The target was a bacterial Gcp-like domain-containing protein.

Target sequence: MILLLMVNNEITYVGIAEGGIIRRAIEEKREVRRPELLKIIDSLTLPDKISGIIVFRGPGPFTGIRVAVSIANALSYALKIPIVGIKDEKNPEKLLEIGEEKLKKSPMDQILPFYDKEPHITFPKEKSINNKQ

Starting nanobody binder, numbered sequentially like the target: DVQLVESGGGVVQPGGSLRLSCVASGYSLSKSSTGWYRQAPGKEREKVAHIFKYFPPYYADSAKGRFTISRDESKNTVYLQMNSLRPEDTAAYYCRAEPFRRFEDYWGQGTLVTVSS

Backbone model:
Amino acid sequence: MILLLMVNNEITYVGIAEGGIIRRAIEEKREVRRPELLKIIDSLTLPDKISGIIVFRGPGPFTGIRVAVSIANALSYALKIPIVGIKDEKNPEKLLEIGEEKLKKSPMDQILPFYDKEPHITFPKEKSINNKQ
Amino acid sequence: DVQLVESGGGVVQPGGSLRLSCVASGYSLSKSSTGWYRQAPGKEREKVAHIFKYFPPYYADSAKGRFTISRDESKNTVYLQMNSLRPEDTAAYYCRAEPFRRFEDYWGQGTLVTVSS
Repeated sequence: MILLLMVNNEITYVGIAEGGIIRRAIEEKREVRRPELLKIIDSLTLPDKISGIIVFRGPGPFTGIRVAVSIANALSYALKIPIVGIKDEKNPEKLLEIGEEKLKKSPMDQILPFYDKEPHITFPKEKSINNKQ
Repeated sequence: DVQLVESGGGVVQPGGSLRLSCVASGYSLSKSSTGWYRQAPGKEREKVAHIFKYFPPYYADSAKGRFTISRDESKNTVYLQMNSLRPEDTAAYYCRAEPFRRFEDYWGQGTLVTVSS
């Protein structure tokens, strides 16, 4: 089964696809943090049933994109499964179409987020000291 | 039990219009994404349109600008308005519901659309 992730600050979409069809999904209109996203994924499938990951990488709000991409990369690494990132497409059915083709051709890349934010030169940031969940 | 019943198919001339309906019973369509699929004889089933809870509708390239998917939650019904019909739109049309947090697909039995001169 293929895991689809599209997370931003307004809408969270998590889907499971098989045979080119989205079999089940959760759509929520709210911000979703990392622990909540993991619970949503677990509610849709067992981790060992996932054979590939399609993640929306942006453009979009920084926080949501980072959460989704971070979890997608972690799952790809831990499960040793292919991953692809798609930019500019915010429709889940289109995301599946594009992502399935890419999974066949160019899997296994680490996915980098594509943010809305204009280029911004920042000097070294103050340390955000050691927040743990 | 969940049931989906399609209706509104028929025979029309090229350039004509039809409105398909998918009525659900035993389940609320407000809790699901709903899609229309079609299958012509001897061909694979293809996605036509899909209505989401929080995303814009999806349309296949062959349907864009001619078909409109919509939902009436008070009637537990999803519609497909098909305008400017072409012979290549001839197919059996199926409704599919994708319940949130459930593991079963729900499909209708289909309604036949024939576009011929």

All structures and outcomes were computed rather than measured, with each effect judged by comparing scores for predicted interfaces.

## Mutant 1

The binder received Tyr59→Gln in CDR2 and Arg96→Leu in CDR3. Tyr59 had grazed target Lys94, while Arg96 had hydrogen-bonded to the target's Ile22 backbone, near the like-charged Arg23. Predicted binding was far weaker than for the parent sequence. No reliable pose emerged, perhaps partly because leucine's side chain cannot hydrogen-bond.

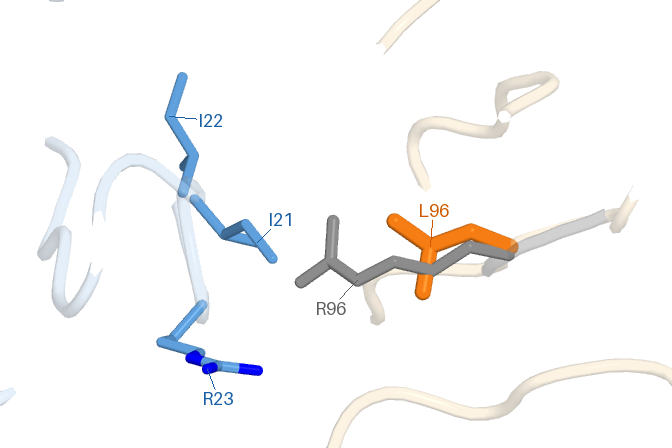
Arg96→Leu overlaid on the parent pose, with the old side chain gray, the new one orange and target Ile21, Ile22 and Arg23 blue. Only one of the repeated predictions is pictured each time, with dashes for its possible hydrogen bonds; the text follows the consensus of the predictions, so the two can differ.

## Mutant 2

Lys53→Arg changed a CDR2 residue that packed against and backbone-bonded to target Glu27, and Phe103→Gly a CDR3 residue resting on target Arg24 and Leu44. The mutant was predicted to bind far better and became the parent sequence. Arg53 kept lysine's contacts, while Gly103 only brushed Arg24. Binder Pro99 and Arg102 gained backbone hydrogen bonds to target Ala25 and Ser43, and binder His50 bonded to target Glu93. Removing the ring may have let CDR3 settle closer, though neither replacement was tested alone.

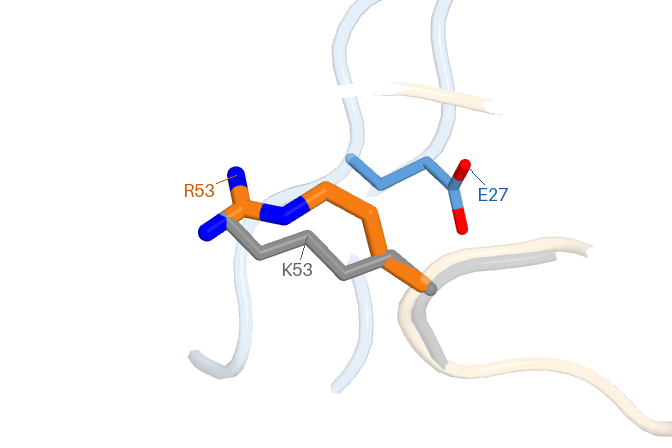
Lys53→Arg beside target Glu27.

## Mutant 3

Tyr54→Lys was paired with Arg96→Ser. In CDR2, Tyr54 had covered target Ile11 and Glu27 through Lys29, with a backbone bond to Glu27; Arg96 had bonded to the target backbone at Ile22 and Arg23. The modelled interaction got much weaker. The binder could not be placed confidently, plausibly because lysine lacks the ring's broad face or serine lacks arginine's reach.

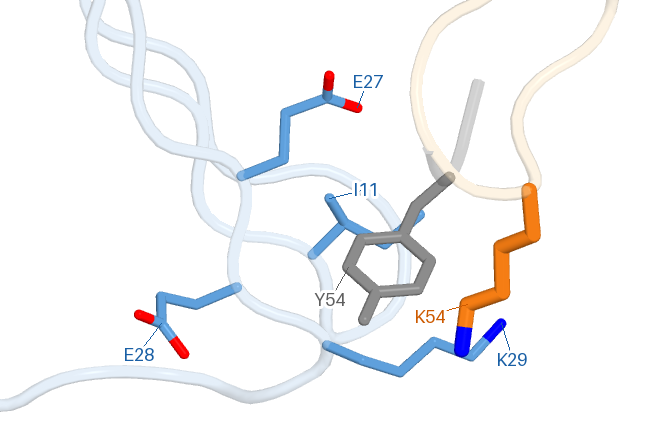
Tyr54→Lys overlaid on the parent pose, near target Ile11 and Glu27 through Lys29.

## Mutant 4

Arg53→Asn and Tyr58→Asn altered CDR2 residues lying against target Glu27 and against target Glu93 and Lys94, respectively. By the score, this mutant was far inferior to the parent sequence. Its pose was uncertain, and either short asparagine may have offered too little packing surface.

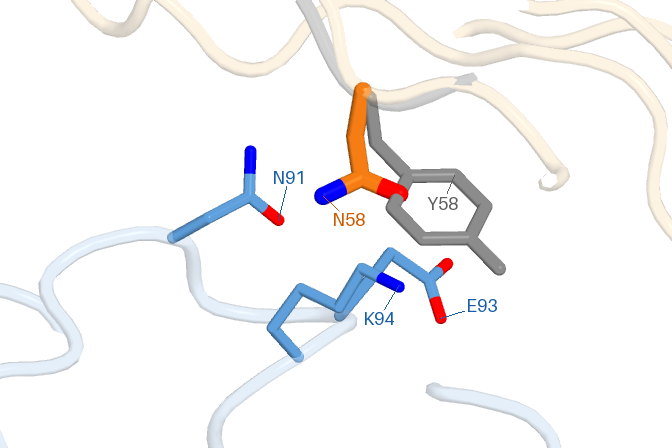
Tyr58→Asn overlaid on the parent pose, near target Asn91, Glu93 and Lys94.

## Mutant 5

CDR3 received Phe100→Gln and Asp105→Glu. Phe100 had skimmed target Ala25, Ile26 and Leu44, and Asp105 had formed a salt bridge with target Arg23. Predicted binding was stronger, and both replacements were carried forward. Gln100 packed against Ile26, and Glu105 kept the bridge. Binder Lys47 gained a salt bridge to target Glu97, although binder Ser33 lost a hydrogen bond to target Glu27. Either flexible side chain may have improved the fit.

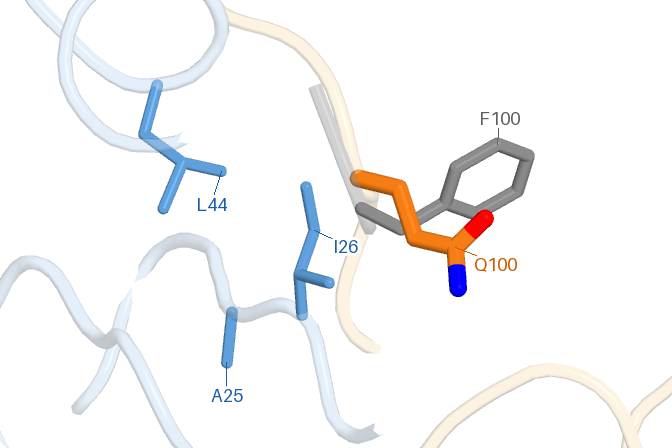
Phe100→Gln near target Ala25, Ile26 and Leu44.

## Mutant 6

Arg101→Lys and Gly103→Ser changed two CDR3 residues that lightly touched target Arg24, with Arg101 also grazing target Ser43 and Leu44. Predicted binding was about the same, so the parent sequence stayed. Lys101 remained peripheral and Ser103 made no steady contact, suggesting that both positions tolerated modest changes.

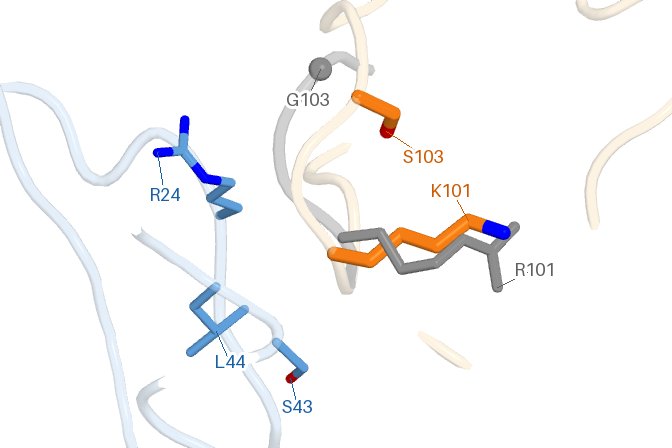
Arg101→Lys and Gly103→Ser near target Arg24, Ser43 and Leu44.

## Mutant 7

Ser33→Arg in CDR1 accompanied Glu98→Asp in CDR3. Ser33 had brushed target Glu27, while Glu98 had packed against target Ile22, close to the target's similarly charged Glu93. The mutant was predicted to bind far worse. No dependable pose was found. Arginine may have crowded the interface, or aspartate may have lost packing while keeping the repulsion.

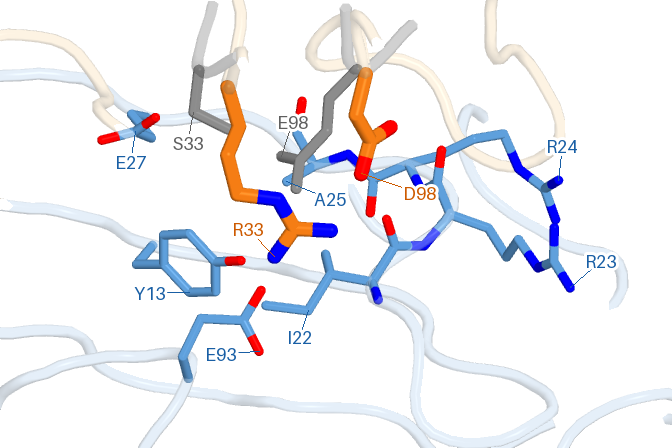
Glu98→Asp and Ser33→Arg overlaid on the parent pose, near target Tyr13, Ile22 through Ala25, Glu27 and Glu93.

## Mutant 8

Tyr54→Arg replaced the ring over target Ile11 and Glu27 through Lys29. Arg102→Lys replaced a CDR3 residue that packed against target Arg24 and Leu44 through Leu46 and bonded to the Asp42 and Ser43 backbone. The modelled interaction became far weaker, with no settled pose. A positive charge near target Lys29, or the loss of Arg102's branched hydrogen-bonding tip, could have been responsible.

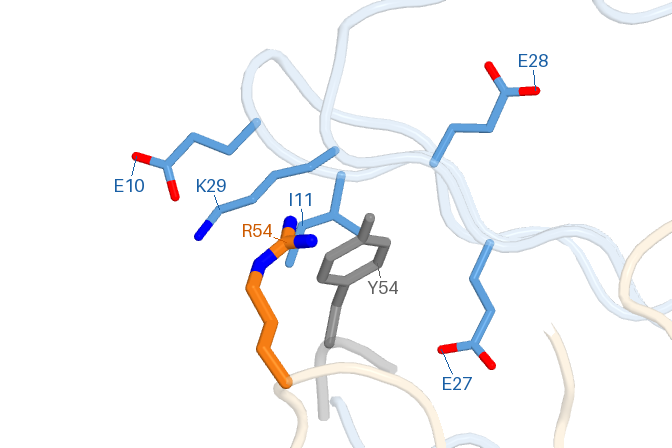
Tyr54→Arg overlaid on the parent pose, near target Glu10, Ile11 and Glu27 through Lys29.

## Mutant 9

The single replacement Phe52→Asn changed a CDR2 ring that spanned target Glu27, on a strand, and Pro92 and Glu93, on a helix. Predicted binding was much weaker. Asn52 hardly reached Glu27, and binder Lys47 and Arg53 also lost contacts. The ring probably filled the space between strand and helix and steadied nearby residues.

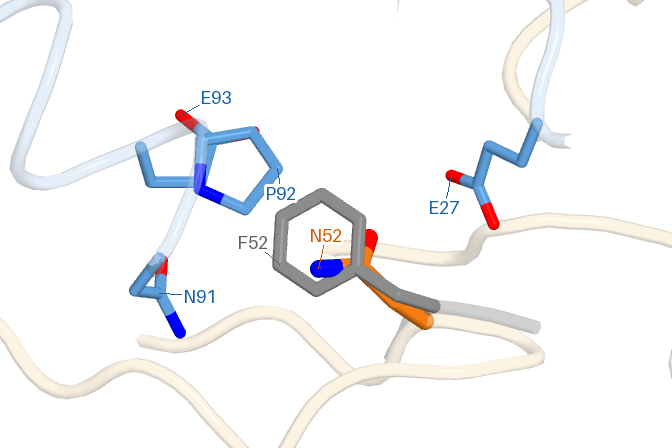
Phe52→Asn near target Glu27, Asn91, Pro92 and Glu93.

## Mutant 10

Ser33→Pro came with Pro56→Gln in CDR2. Ser33 had been in slight contact with target Glu27, and Pro56's backbone had bonded to target Asn91. The mutant proved far inferior by the score and had no reliable pose. Because proline restricts the backbone, adding or removing one may have reshaped a loop.

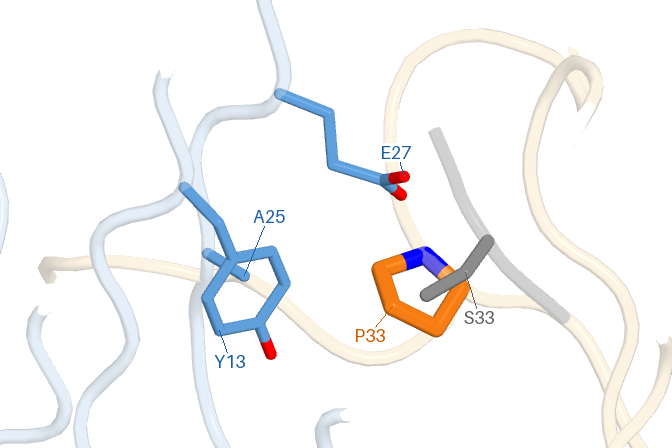
Ser33→Pro overlaid on the parent pose, near target Tyr13, Ala25 and Glu27.

## Mutant 11

Arg53→Tyr and Phe55→Tyr were combined in CDR2. Arg53 had packed against and bonded to target Glu27, while Phe55 had sat among target Met6, Ile11, Tyr13, Glu27 and Pro92. This pair was predicted to bind much worse, and its placement was uncertain. Position 53 lost a positive charge beside a glutamate, and position 55 brought a hydroxyl to a largely nonpolar patch; either might have mattered.

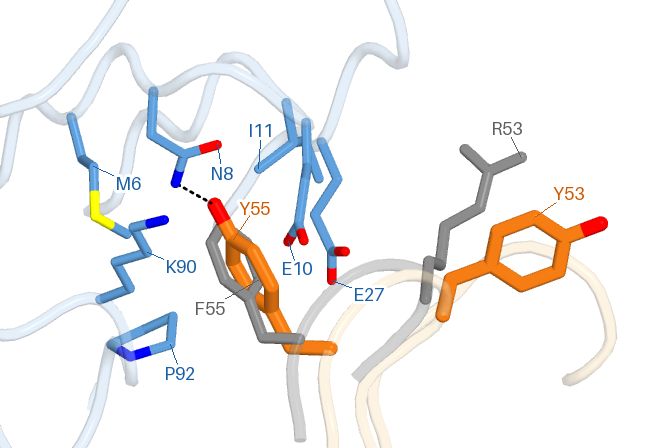
Phe55→Tyr and Arg53→Tyr near target Met6, Asn8, Glu10, Ile11, Glu27, Lys90 and Pro92.

## Mutant 12

Ser32→Asn changed a CDR1 residue grazing target Glu27, and Phe52→Ile the ring against target Glu27, Pro92 and Glu93. The modelled interaction got weaker. Asn32 made no steady contact, Ile52 packed only against Pro92, and binder Arg53 and Phe55 stopped packing against Glu27. Hydrophobicity without the ring's shape seemed insufficient, though Asn32 may have contributed.

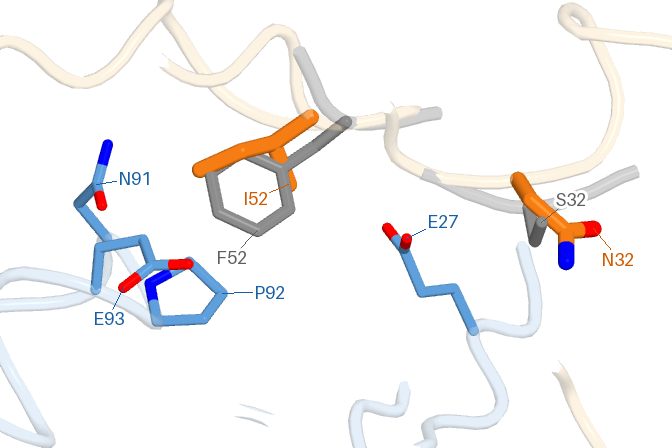
Phe52→Ile and Ser32→Asn near target Glu27, Asn91, Pro92 and Glu93.

## Mutant 13

Phe55→Tyr was joined by Tyr58→Leu. Phe55 had occupied the patch around target Met6, Ile11 and Tyr13; Tyr58 had lain along target Glu93, Lys94 and Glu97, hydrogen-bonding to the last. Predicted binding was weaker. Tyr55 bonded to target Asn8 but left Met6, Tyr13 and Glu27, and Leu58 lost Glu97. The new bond apparently did not repay these losses.

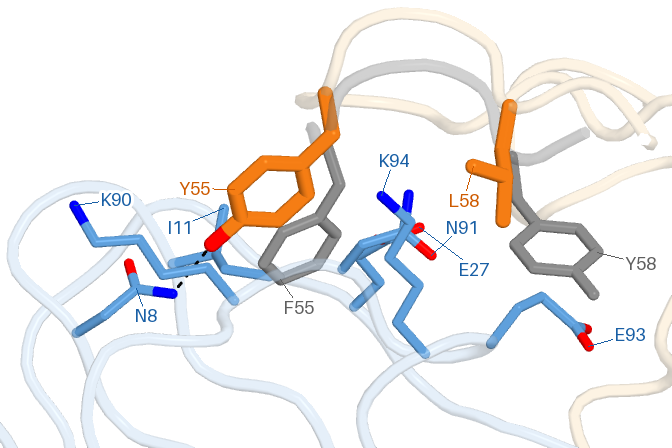
Phe55→Tyr and Tyr58→Leu near target Asn8, Ile11, Glu27, Lys90, Asn91, Glu93 and Lys94.

## Mutant 14

Glu98→Gln and Gly103→Ser altered residues that had touched target Ile22 and, faintly, target Arg24. By the score, the mutant was level with the parent sequence, which was retained. Gln98 kept the Ile22 packing without a charge near target Glu93, and Ser103 only brushed Arg24. Any relief from repulsion may have been offset by lost contacts, including binder His50's bond to Glu93.

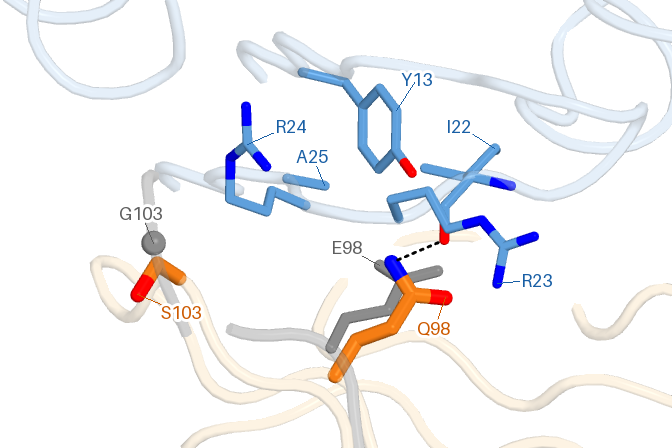
Glu98→Gln and Gly103→Ser near target Tyr13 and Ile22 through Ala25.

## Mutant 15

Tyr58→Lys replaced the ring along target Glu93, Lys94 and Glu97, and Arg102→Ser the side chain reaching target Arg24 and Asp42 through Leu46. The mutant was predicted to bind far worse. No trustworthy pose remained, possibly because two extensive contacts were disrupted together.

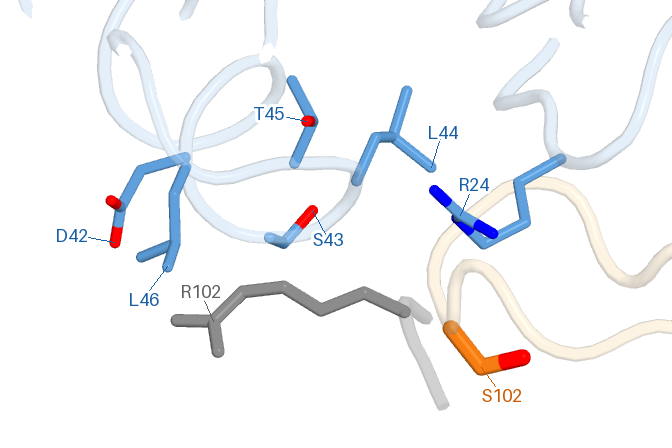
Arg102→Ser overlaid on the parent pose, near target Arg24 and Asp42 through Leu46.

## Mutant 16

Phe52→Tyr alone added a hydroxyl to the ring contacting target Glu27, Pro92 and Glu93. The result was inferior by the score. Tyr52 hydrogen-bonded to target Asn91 and the Glu93 backbone, but it no longer packed against Glu93, and binder His50 lost its bond there. The site appeared to favor a plain ring over extra polar contacts.

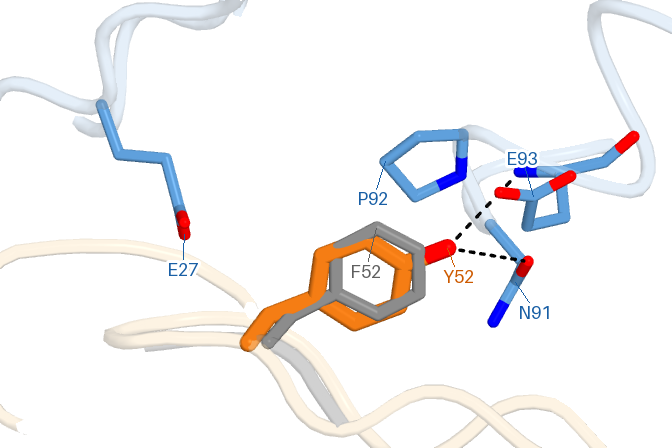
Phe52→Tyr near target Glu27, Asn91, Pro92 and Glu93.

## Mutant 17

Glu98→Ile replaced the acidic residue that lay against target Ile22 and near target Glu93. The modelled interaction got stronger, and the replacement was kept. Ile98 packed against target Arg24 and Ala25. Since the mutant with neutral Gln98 had shown no gain, nonpolar packing probably mattered beyond charge removal.

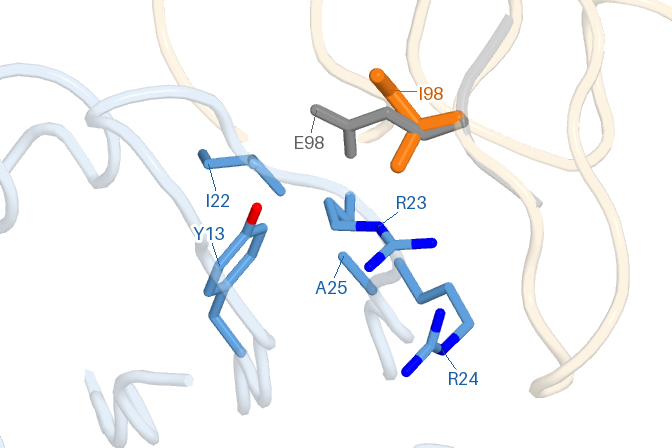
Glu98→Ile near target Tyr13 and Ile22 through Ala25.

## Overall best design

Mutant 17 carried Lys53→Arg, Glu98→Ile, Phe100→Gln, Phe103→Gly and Asp105→Glu. It had a confidently modelled interface and was predicted to bind far better than the starting nanobody.

Final sequence: DVQLVESGGGVVQPGGSLRLSCVASGYSLSKSSTGWYRQAPGKEREKVAHIFRYFPPYYADSAKGRFTISRDESKNTVYLQMNSLRPEDTAAYYCRAIPQRRGEEYWGQGTLVTVSS

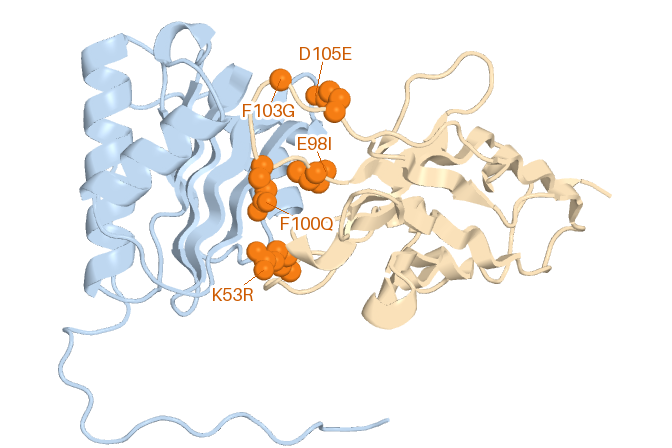
The final complex, with the target pale blue, the binder pale orange and side chains differing from the start as orange spheres.

## What the predictions favored

In binder CDR2, the predictions favored phenylalanine at 52 and 55, against target Pro92 and the Met6, Ile11 and Tyr13 patch. They also favored tyrosine at 54 over target Glu27 through Lys29, and at 58 along the Glu93 helix. Binder Arg53 lay against target Glu27, while binder Lys47 paired with target Glu93 and Glu97.

In CDR3, they favored arginines at 96 and 102 bonding to target backbone, nonpolar isoleucine at 98, glutamine at 100 against target Ile26, a small residue at 103, and glutamate at 105 opposite target Arg23. Most of these preferences came from paired replacements and were therefore less certain than those at 52 and 98.

The predictions argued against shrinking the CDR2 rings, adding hydroxyls at 52 or 55, or replacing Arg96 or Arg102. More tentatively, they disfavored arginine or proline at binder position 33 and the loss of Pro56.